A protein surface that mixes exposed hydrocarbon with charge poses a double problem: a partner must cover the nonpolar groups while compensating any charges it takes out of water. This site on Acinetobacter thioredoxin is such a surface, a stretch of helices and loops where leucines lie among mostly acidic side chains.

The target sequence is: MSSQILNLSTDSFDQYVSKDSNIVLLDIWAEWCGPCKQLSPILDEVAELYLDEVKVYKVNADQNQDITEKLKVRGLPTLLVMVNGEEKERILGLTSKTRICQVLDQHLEG

The starting design, an 87-residue minibinder, is: QERLERMREILKKIKDPAEFFLEMLERAKSDMGAEELGKILAKRVNRKFKLSEEEKEKLIKRLEEEYEKEENEERKEVIKSAIEELQ

Nothing here comes from a binding experiment, and every structure and outcome is a computed prediction. At the outset, binder helix 1 lies against target Gln4, Glu48 and Leu51, helix 2 meets Leu49 and Asp52, the following loop reaches Lys97, and helix 3 spans the target from Leu49 and Glu53 to Cys101, Asp105 and Leu108. Each trial modifies the running best, initially the starting design, and only improvements are carried forward.

Trial 1 introduces R8V/M24H/R44I. Binder Arg8 and Arg44 hydrogen-bond to the target backbone at Leu51 and Leu49 respectively, Arg44 also pairs with target Asp52 and Glu53, and Met24 rests on target Leu49. Following these changes, predicted binding is essentially unaltered. The new residues keep the leucine contacts but forfeit the polar ones, which may barely repay their cost in lost hydration.

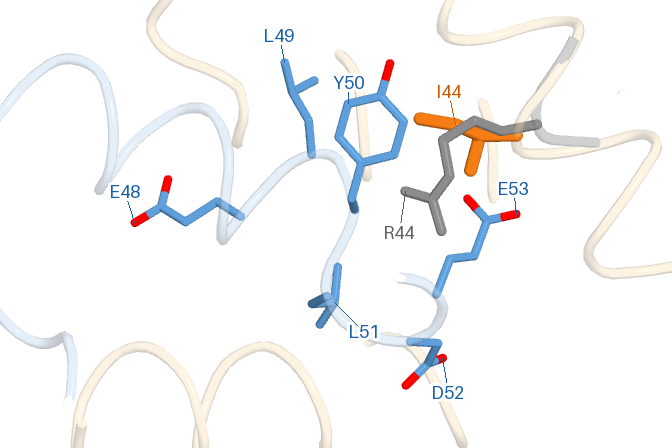
R44I, with the old side chain gray, the new one orange, and target residues Glu48 through Glu53 blue. Throughout, dashed lines are the polar contacts of just the one model drawn; some don't hold up in repeat predictions, and the text doesn't count them.

Trial 2 makes R3Y/L11E/R47Y. Binder Arg3 pairs with target Glu48, and Leu11 covers target Leu51. Arg47, on helix 3, forms salt bridges to target Glu53 and Asp105 and leans on Leu108. Within the binder, these changes greatly decrease predicted affinity. No reliable bound arrangement emerges; lost ion pairs or a carboxylate beside a leucine could be responsible.

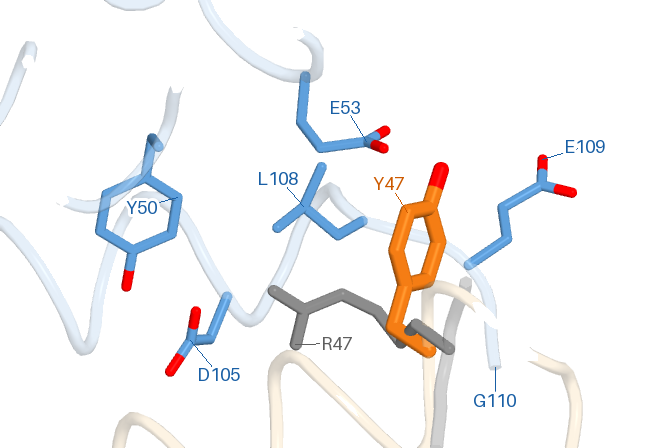
R47Y near target Glu53, Asp105 and Leu108.

In trial 3, K29L/M32I/E36D alters binder Met32, a loop residue lying on target Lys97, along with Lys29 and Glu36, which graze target Glu45 and Thr98 respectively. Given these changes, the model would expect much the same binding. Ile32 keeps the lysine contact, Asp36 settles against the threonine, and Leu29 finds no lasting partner. One nonpolar side chain apparently substitutes for another at position 32.

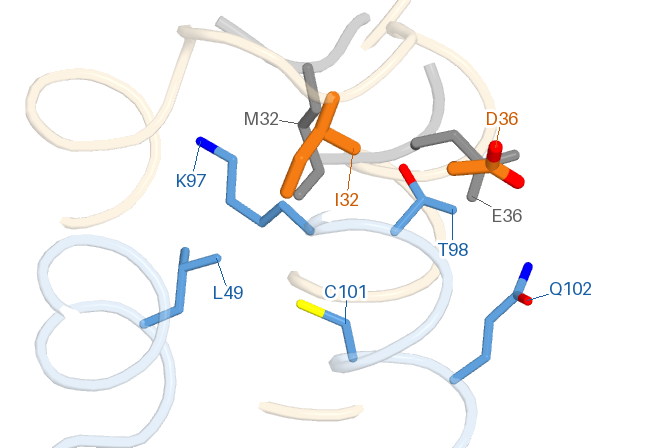
M32I and E36D near target Lys97 and Thr98.

Trial 4 is I40A, at a helix 3 residue that covers target Cys101. If it goes ahead, the running best is predicted to remain the better binder. The variant cannot be placed with confidence. Since the change stands alone, it suggests that a methyl group is too small to fill the space over the cysteine.

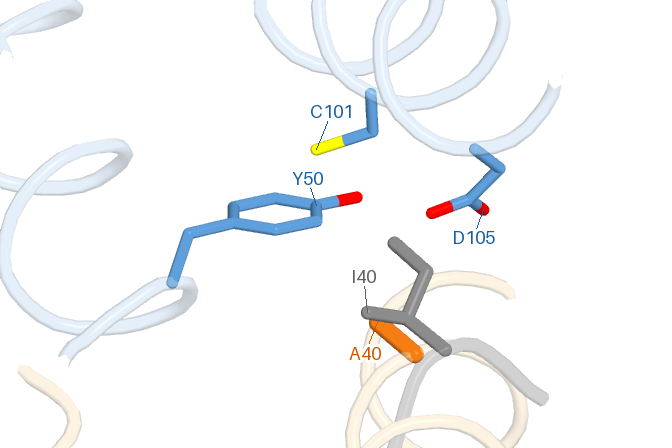
I40A near target Tyr50, Cys101 and Asp105.

Trial 5 makes L4M in helix 1, where the leucine touches target Gln4 and Leu51. Following L4M, computed binding is about the same. Methionine keeps both contacts, plausibly because it offers similar nonpolar bulk.

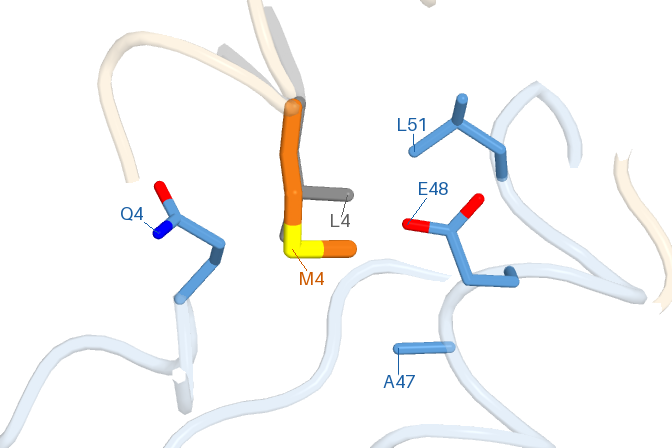
L4M near target Gln4 and Leu51.

Trial 6 combines E2T/E36D/R47A. The two binder glutamates only brush target Gln4 and Thr98, while Arg47 bridges target Glu53 and Asp105. Together the changes sharply decrease modelled affinity, leaving no trustworthy complex. E36D was tolerated in trial 3 and Glu2 is peripheral, so removal of the arginine is the likeliest cause.

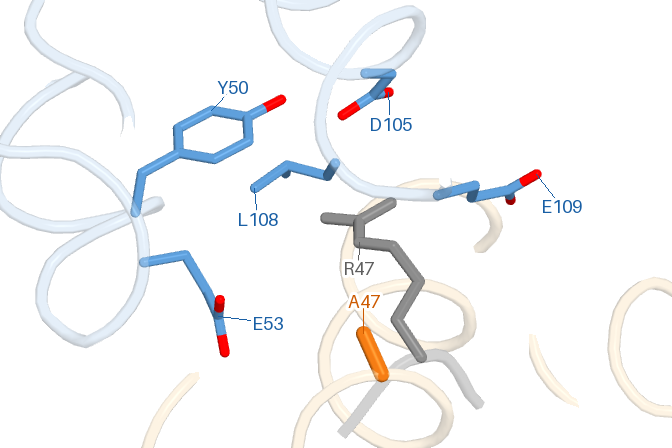
R47A near target Glu53, Asp105 and Leu108.

Trial 7 introduces S30N in the binder loop, where serine skims target Glu45 and Lys97. Given S30N, the model would expect roughly unaltered binding. Asn30 holds no steady contact. The backbone of binder Lys29 gains a hydrogen bond to target Lys97 while Arg8 loses its bond to target Leu51, perhaps an even exchange.

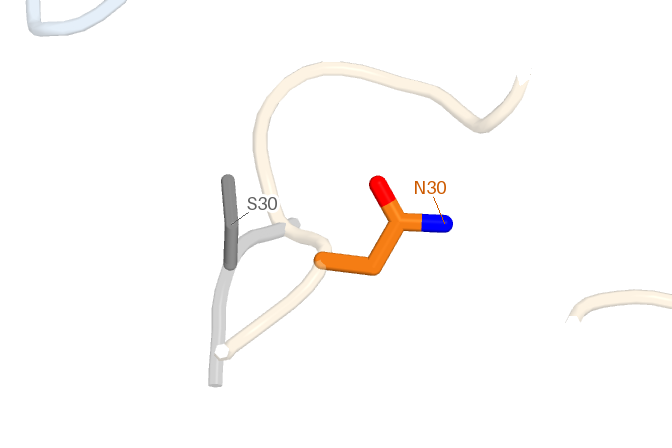
S30N, with the old binder superimposed on the new pose and no target residue near enough to draw.

Trial 8 makes K29H/K43E/R47K. Binder Lys29 lies at the edge of target Glu45, and Lys43 at the edge of target Asp105 and Glu109, a helical turn from the salt bridges of Arg47. If these changes go ahead, the running best is expected to be by far the better binder. The variant's placement is uncertain. Glu43 may repel the target's acids, and lysine may span two carboxylates less well than arginine's broad guanidinium group, but the effects cannot be separated.

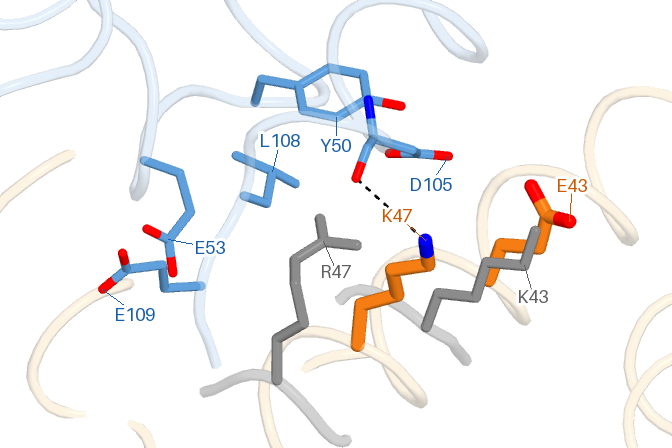
R47K and K43E near target Glu53, Asp105 and Glu109.

In trial 9, R27Q/K29R/R47H replaces binder Arg27 and Lys29, in glancing contact with target Glu48 and Glu45, and the bridging Arg47. Following these changes, predicted binding is greatly reduced, and no dependable contacts can be read. Histidine, short and mostly neutral, is probably a poor partner for target Glu53 and Asp105.

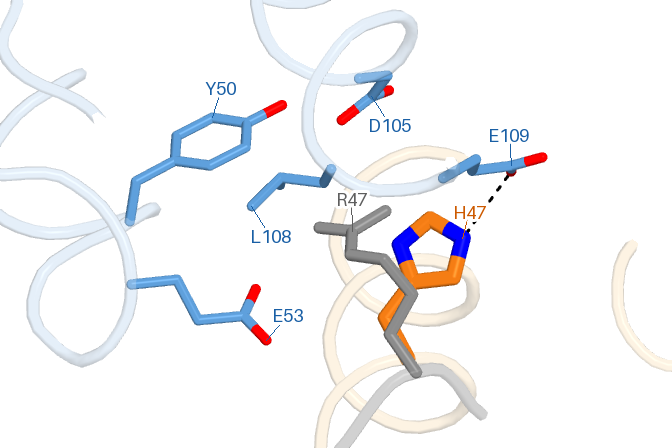
R47H near target Glu53, Asp105 and Leu108.

Trial 10, R3H/S30N/R47S, exchanges the binder arginines paired with target Glu48 and with Glu53 and Asp105, plus the lightly engaged Ser30. Within the binder, these changes decrease predicted affinity. His3 merely grazes target Gln4, and Ser47 target Leu108 and Glu109. Binder Arg27 picks up a salt bridge to target Glu48, but Arg44 loses its own to target Glu53. With S30N neutral on its own, lost ion pairing is a reasonable explanation.

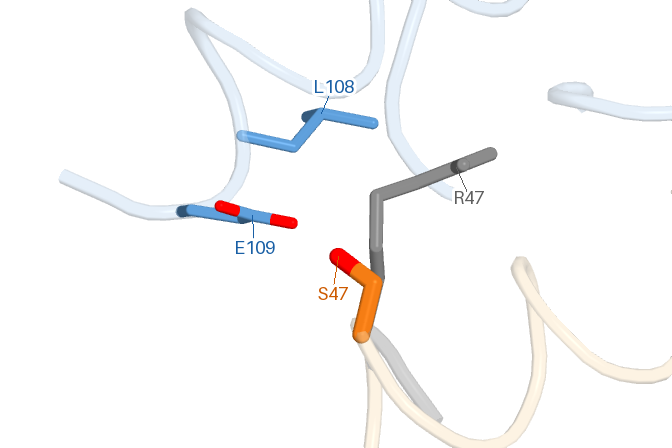
R47S near target Leu108 and Glu109, with the old binder superimposed on the new pose.

Trial 11 introduces Q1P/D31S/R47Q. Binder Gln1 hydrogen-bonds to target Gln4, Asp31 pairs with target Lys97 while lying near the like-charged Glu45, and Arg47 holds its two acids. Given these changes, the model would expect diminished binding. It finds no convincing arrangement, possibly because neutral side chains cannot replace the salt bridges at either site.

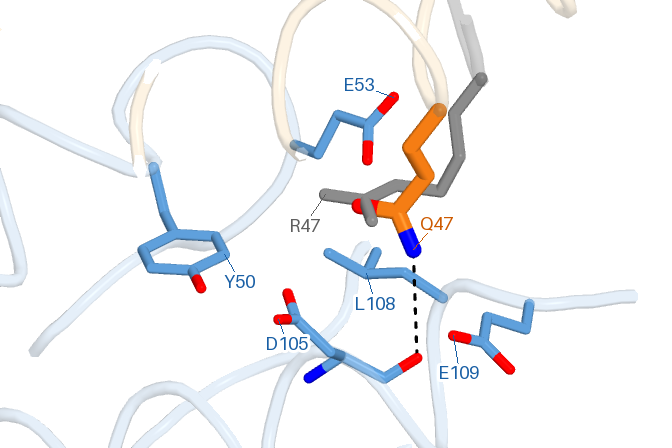
R47Q near target Glu53, Asp105 and Leu108.

Trial 12 makes S30Q, at the loop serine bordering target Glu45 and Lys97. If it goes ahead, the running best is predicted to be roughly matched. Small contacts appear elsewhere, but Gln30 has no stable partner, so its amide probably stays in water.

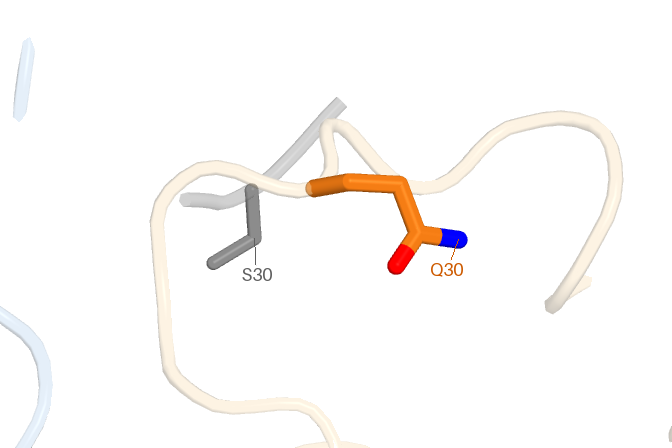
S30Q, with the old binder overlaid on the new pose and no target residue within drawing range.

Trial 13 combines Q1N/A28N/V45I. Binder Gln1 engages target Gln4 and Leu6, Ala28 scarcely reaches target Leu49, and Val45 has no regular contact. Following these changes, computed binding is little altered. Asn1 keeps only the bond between backbones, while Asn28 and binder Ile40 now meet target Leu49. Gains and losses may cancel.

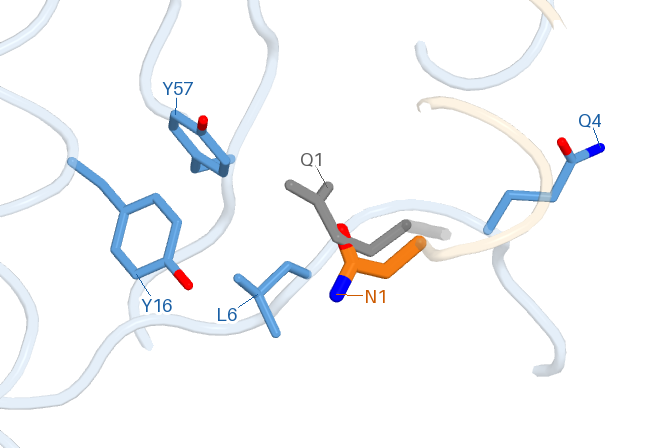
Q1N near target Gln4 and Leu6.

Trial 14 introduces R3K/A28I/L37Y. Binder Arg3 touches target Gln4 and pairs with Glu48; Ala28 in the loop and Leu37 in helix 3 just reach target Leu49. Within the binder, these changes increase predicted affinity, and the variant becomes the running best. Lys3 preserves the arginine's contacts, Ile28 lies against target Glu48 and Leu49, and Tyr37 also covers that leucine. Binder Ser30 gains a hydrogen bond to target Glu45, while Arg8 loses its bond to the target backbone. Fuller burial of Leu49 is the likely benefit, though no single change is isolated.

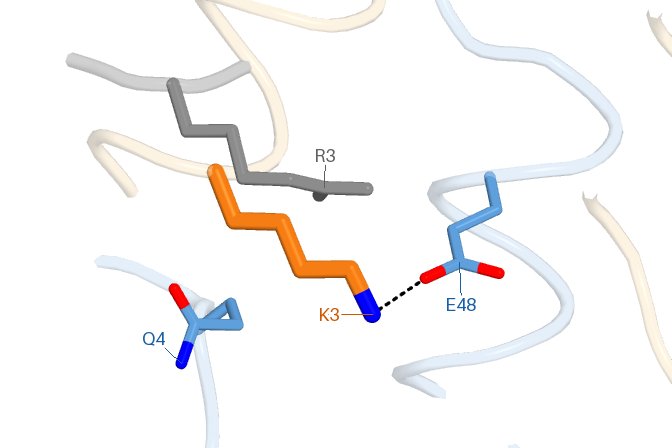
R3K near target Gln4 and Glu48.

Trial 15 adds L11V/R27M/K29L. In the running best, these three binder residues make only marginal contact with target Leu51, Glu48 and Glu45 respectively. Given these changes, the model would expect improved binding, and all three are carried forward. Val11 fits against target Leu51 and Asp52, Met27 has no steady contact, and Leu29 remains marginal. Binder Lys3 now also rests against target Glu48, while Gln1 and Leu4 shed contacts. The compact valine may let helix 1 seat better, although its companions could contribute indirectly.

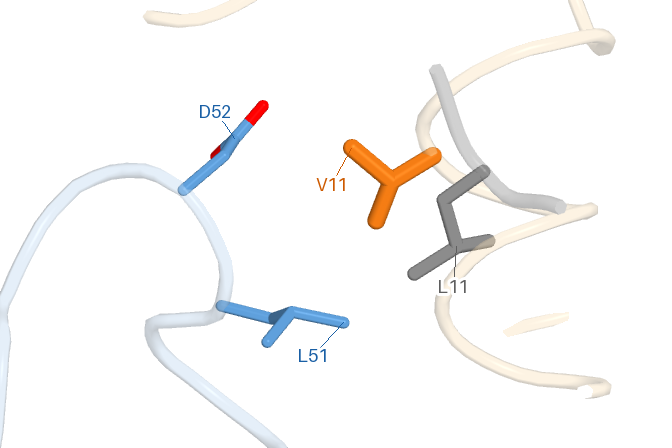
L11V near target Leu51 and Asp52.

Trial 16 makes V11Y, at the valine resting on target Leu51 and Asp52. If it goes ahead, the running best is expected to stay the stronger binder. Tyr11 keeps both contacts and hydrogen-bonds to the target backbone at Glu48 and Leu49, but binder Arg8 leaves target Leu51. The ring may be too bulky here, and a hydroxyl must give up bonds to water to make new ones.

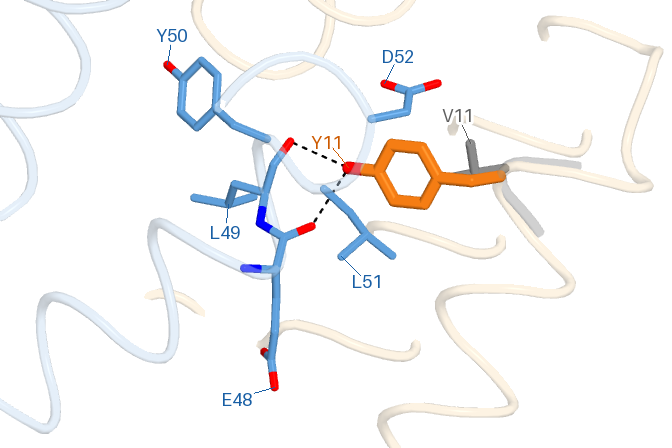
V11Y near target residues Glu48 through Asp52.

Trial 17 makes K3R, where the binder lysine lies along target Glu48 and pairs with its charge. Following K3R, predicted binding is enhanced, and the change is kept. Arginine makes the same kinds of contact, and binder Arg8 again leaves target Leu51, so that departure is unlikely to explain trial 16 by itself. The contacts do not account for the gain, though guanidinium may offer the carboxylate better geometry.

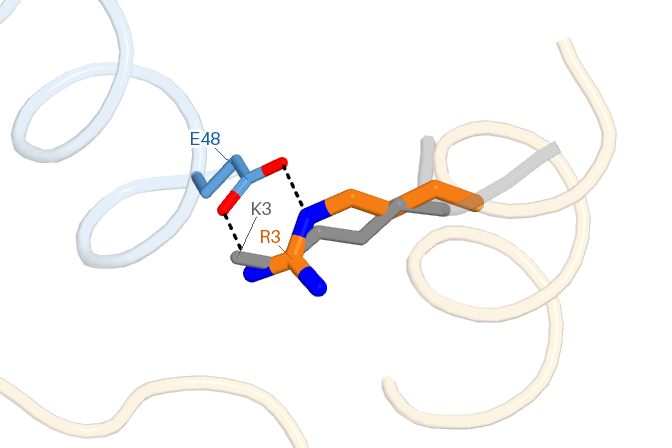
K3R near target Glu48.

The overall best design comes from trial 17. With Arg3 restored, it differs from the start by L11V/R27M/A28I/K29L/L37Y, has a confidently modelled interface, and is predicted to bind far better.

Its sequence is: QERLERMREIVKKIKDPAEFFLEMLEMILSDMGAEEYGKILAKRVNRKFKLSEEEKEKLIKRLEEEYEKEENEERKEVIKSAIEELQ

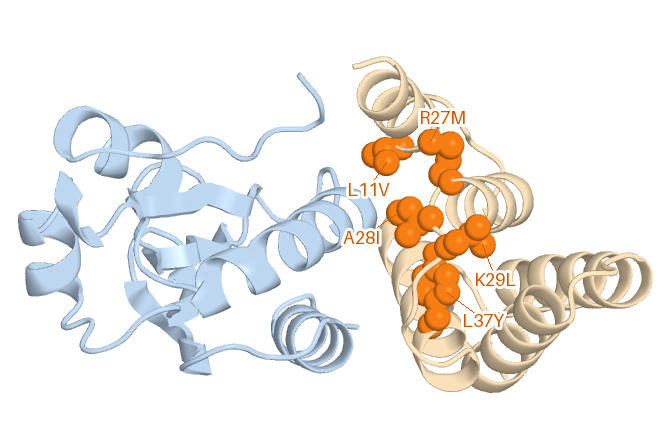
The whole final complex, with the target pale blue, the binder pale orange, and side chains that differ from the start as orange spheres.

The predictions favor a binder that covers the target's exposed leucines and meets the surrounding acids with arginine. Around target Leu49 they favor substantial, largely nonpolar side chains, with binder Ile28 and Tyr37, introduced together, joining Met24. Over target Leu51 and Asp52, binder position 11 does better with compact valine than with tyrosine, whereas over target Cys101, position 40 does better with isoleucine than with alanine.

Among the charges, binder Arg3 is preferred to lysine opposite target Glu48, and Arg47 appears central opposite target Glu53 and Asp105: every variant lacking it fares worse, although each carries other changes. Binder Ser30, Asp31 and Arg44 add polar contacts to target Glu45, Lys97 and Glu53 respectively, but positions 30 and 44 tolerate replacement in the starting design. The predictions argue against removing Arg47, trimming Ile40 or crowding position 11, and against assuming that extra hydrogen bonds make a better interface.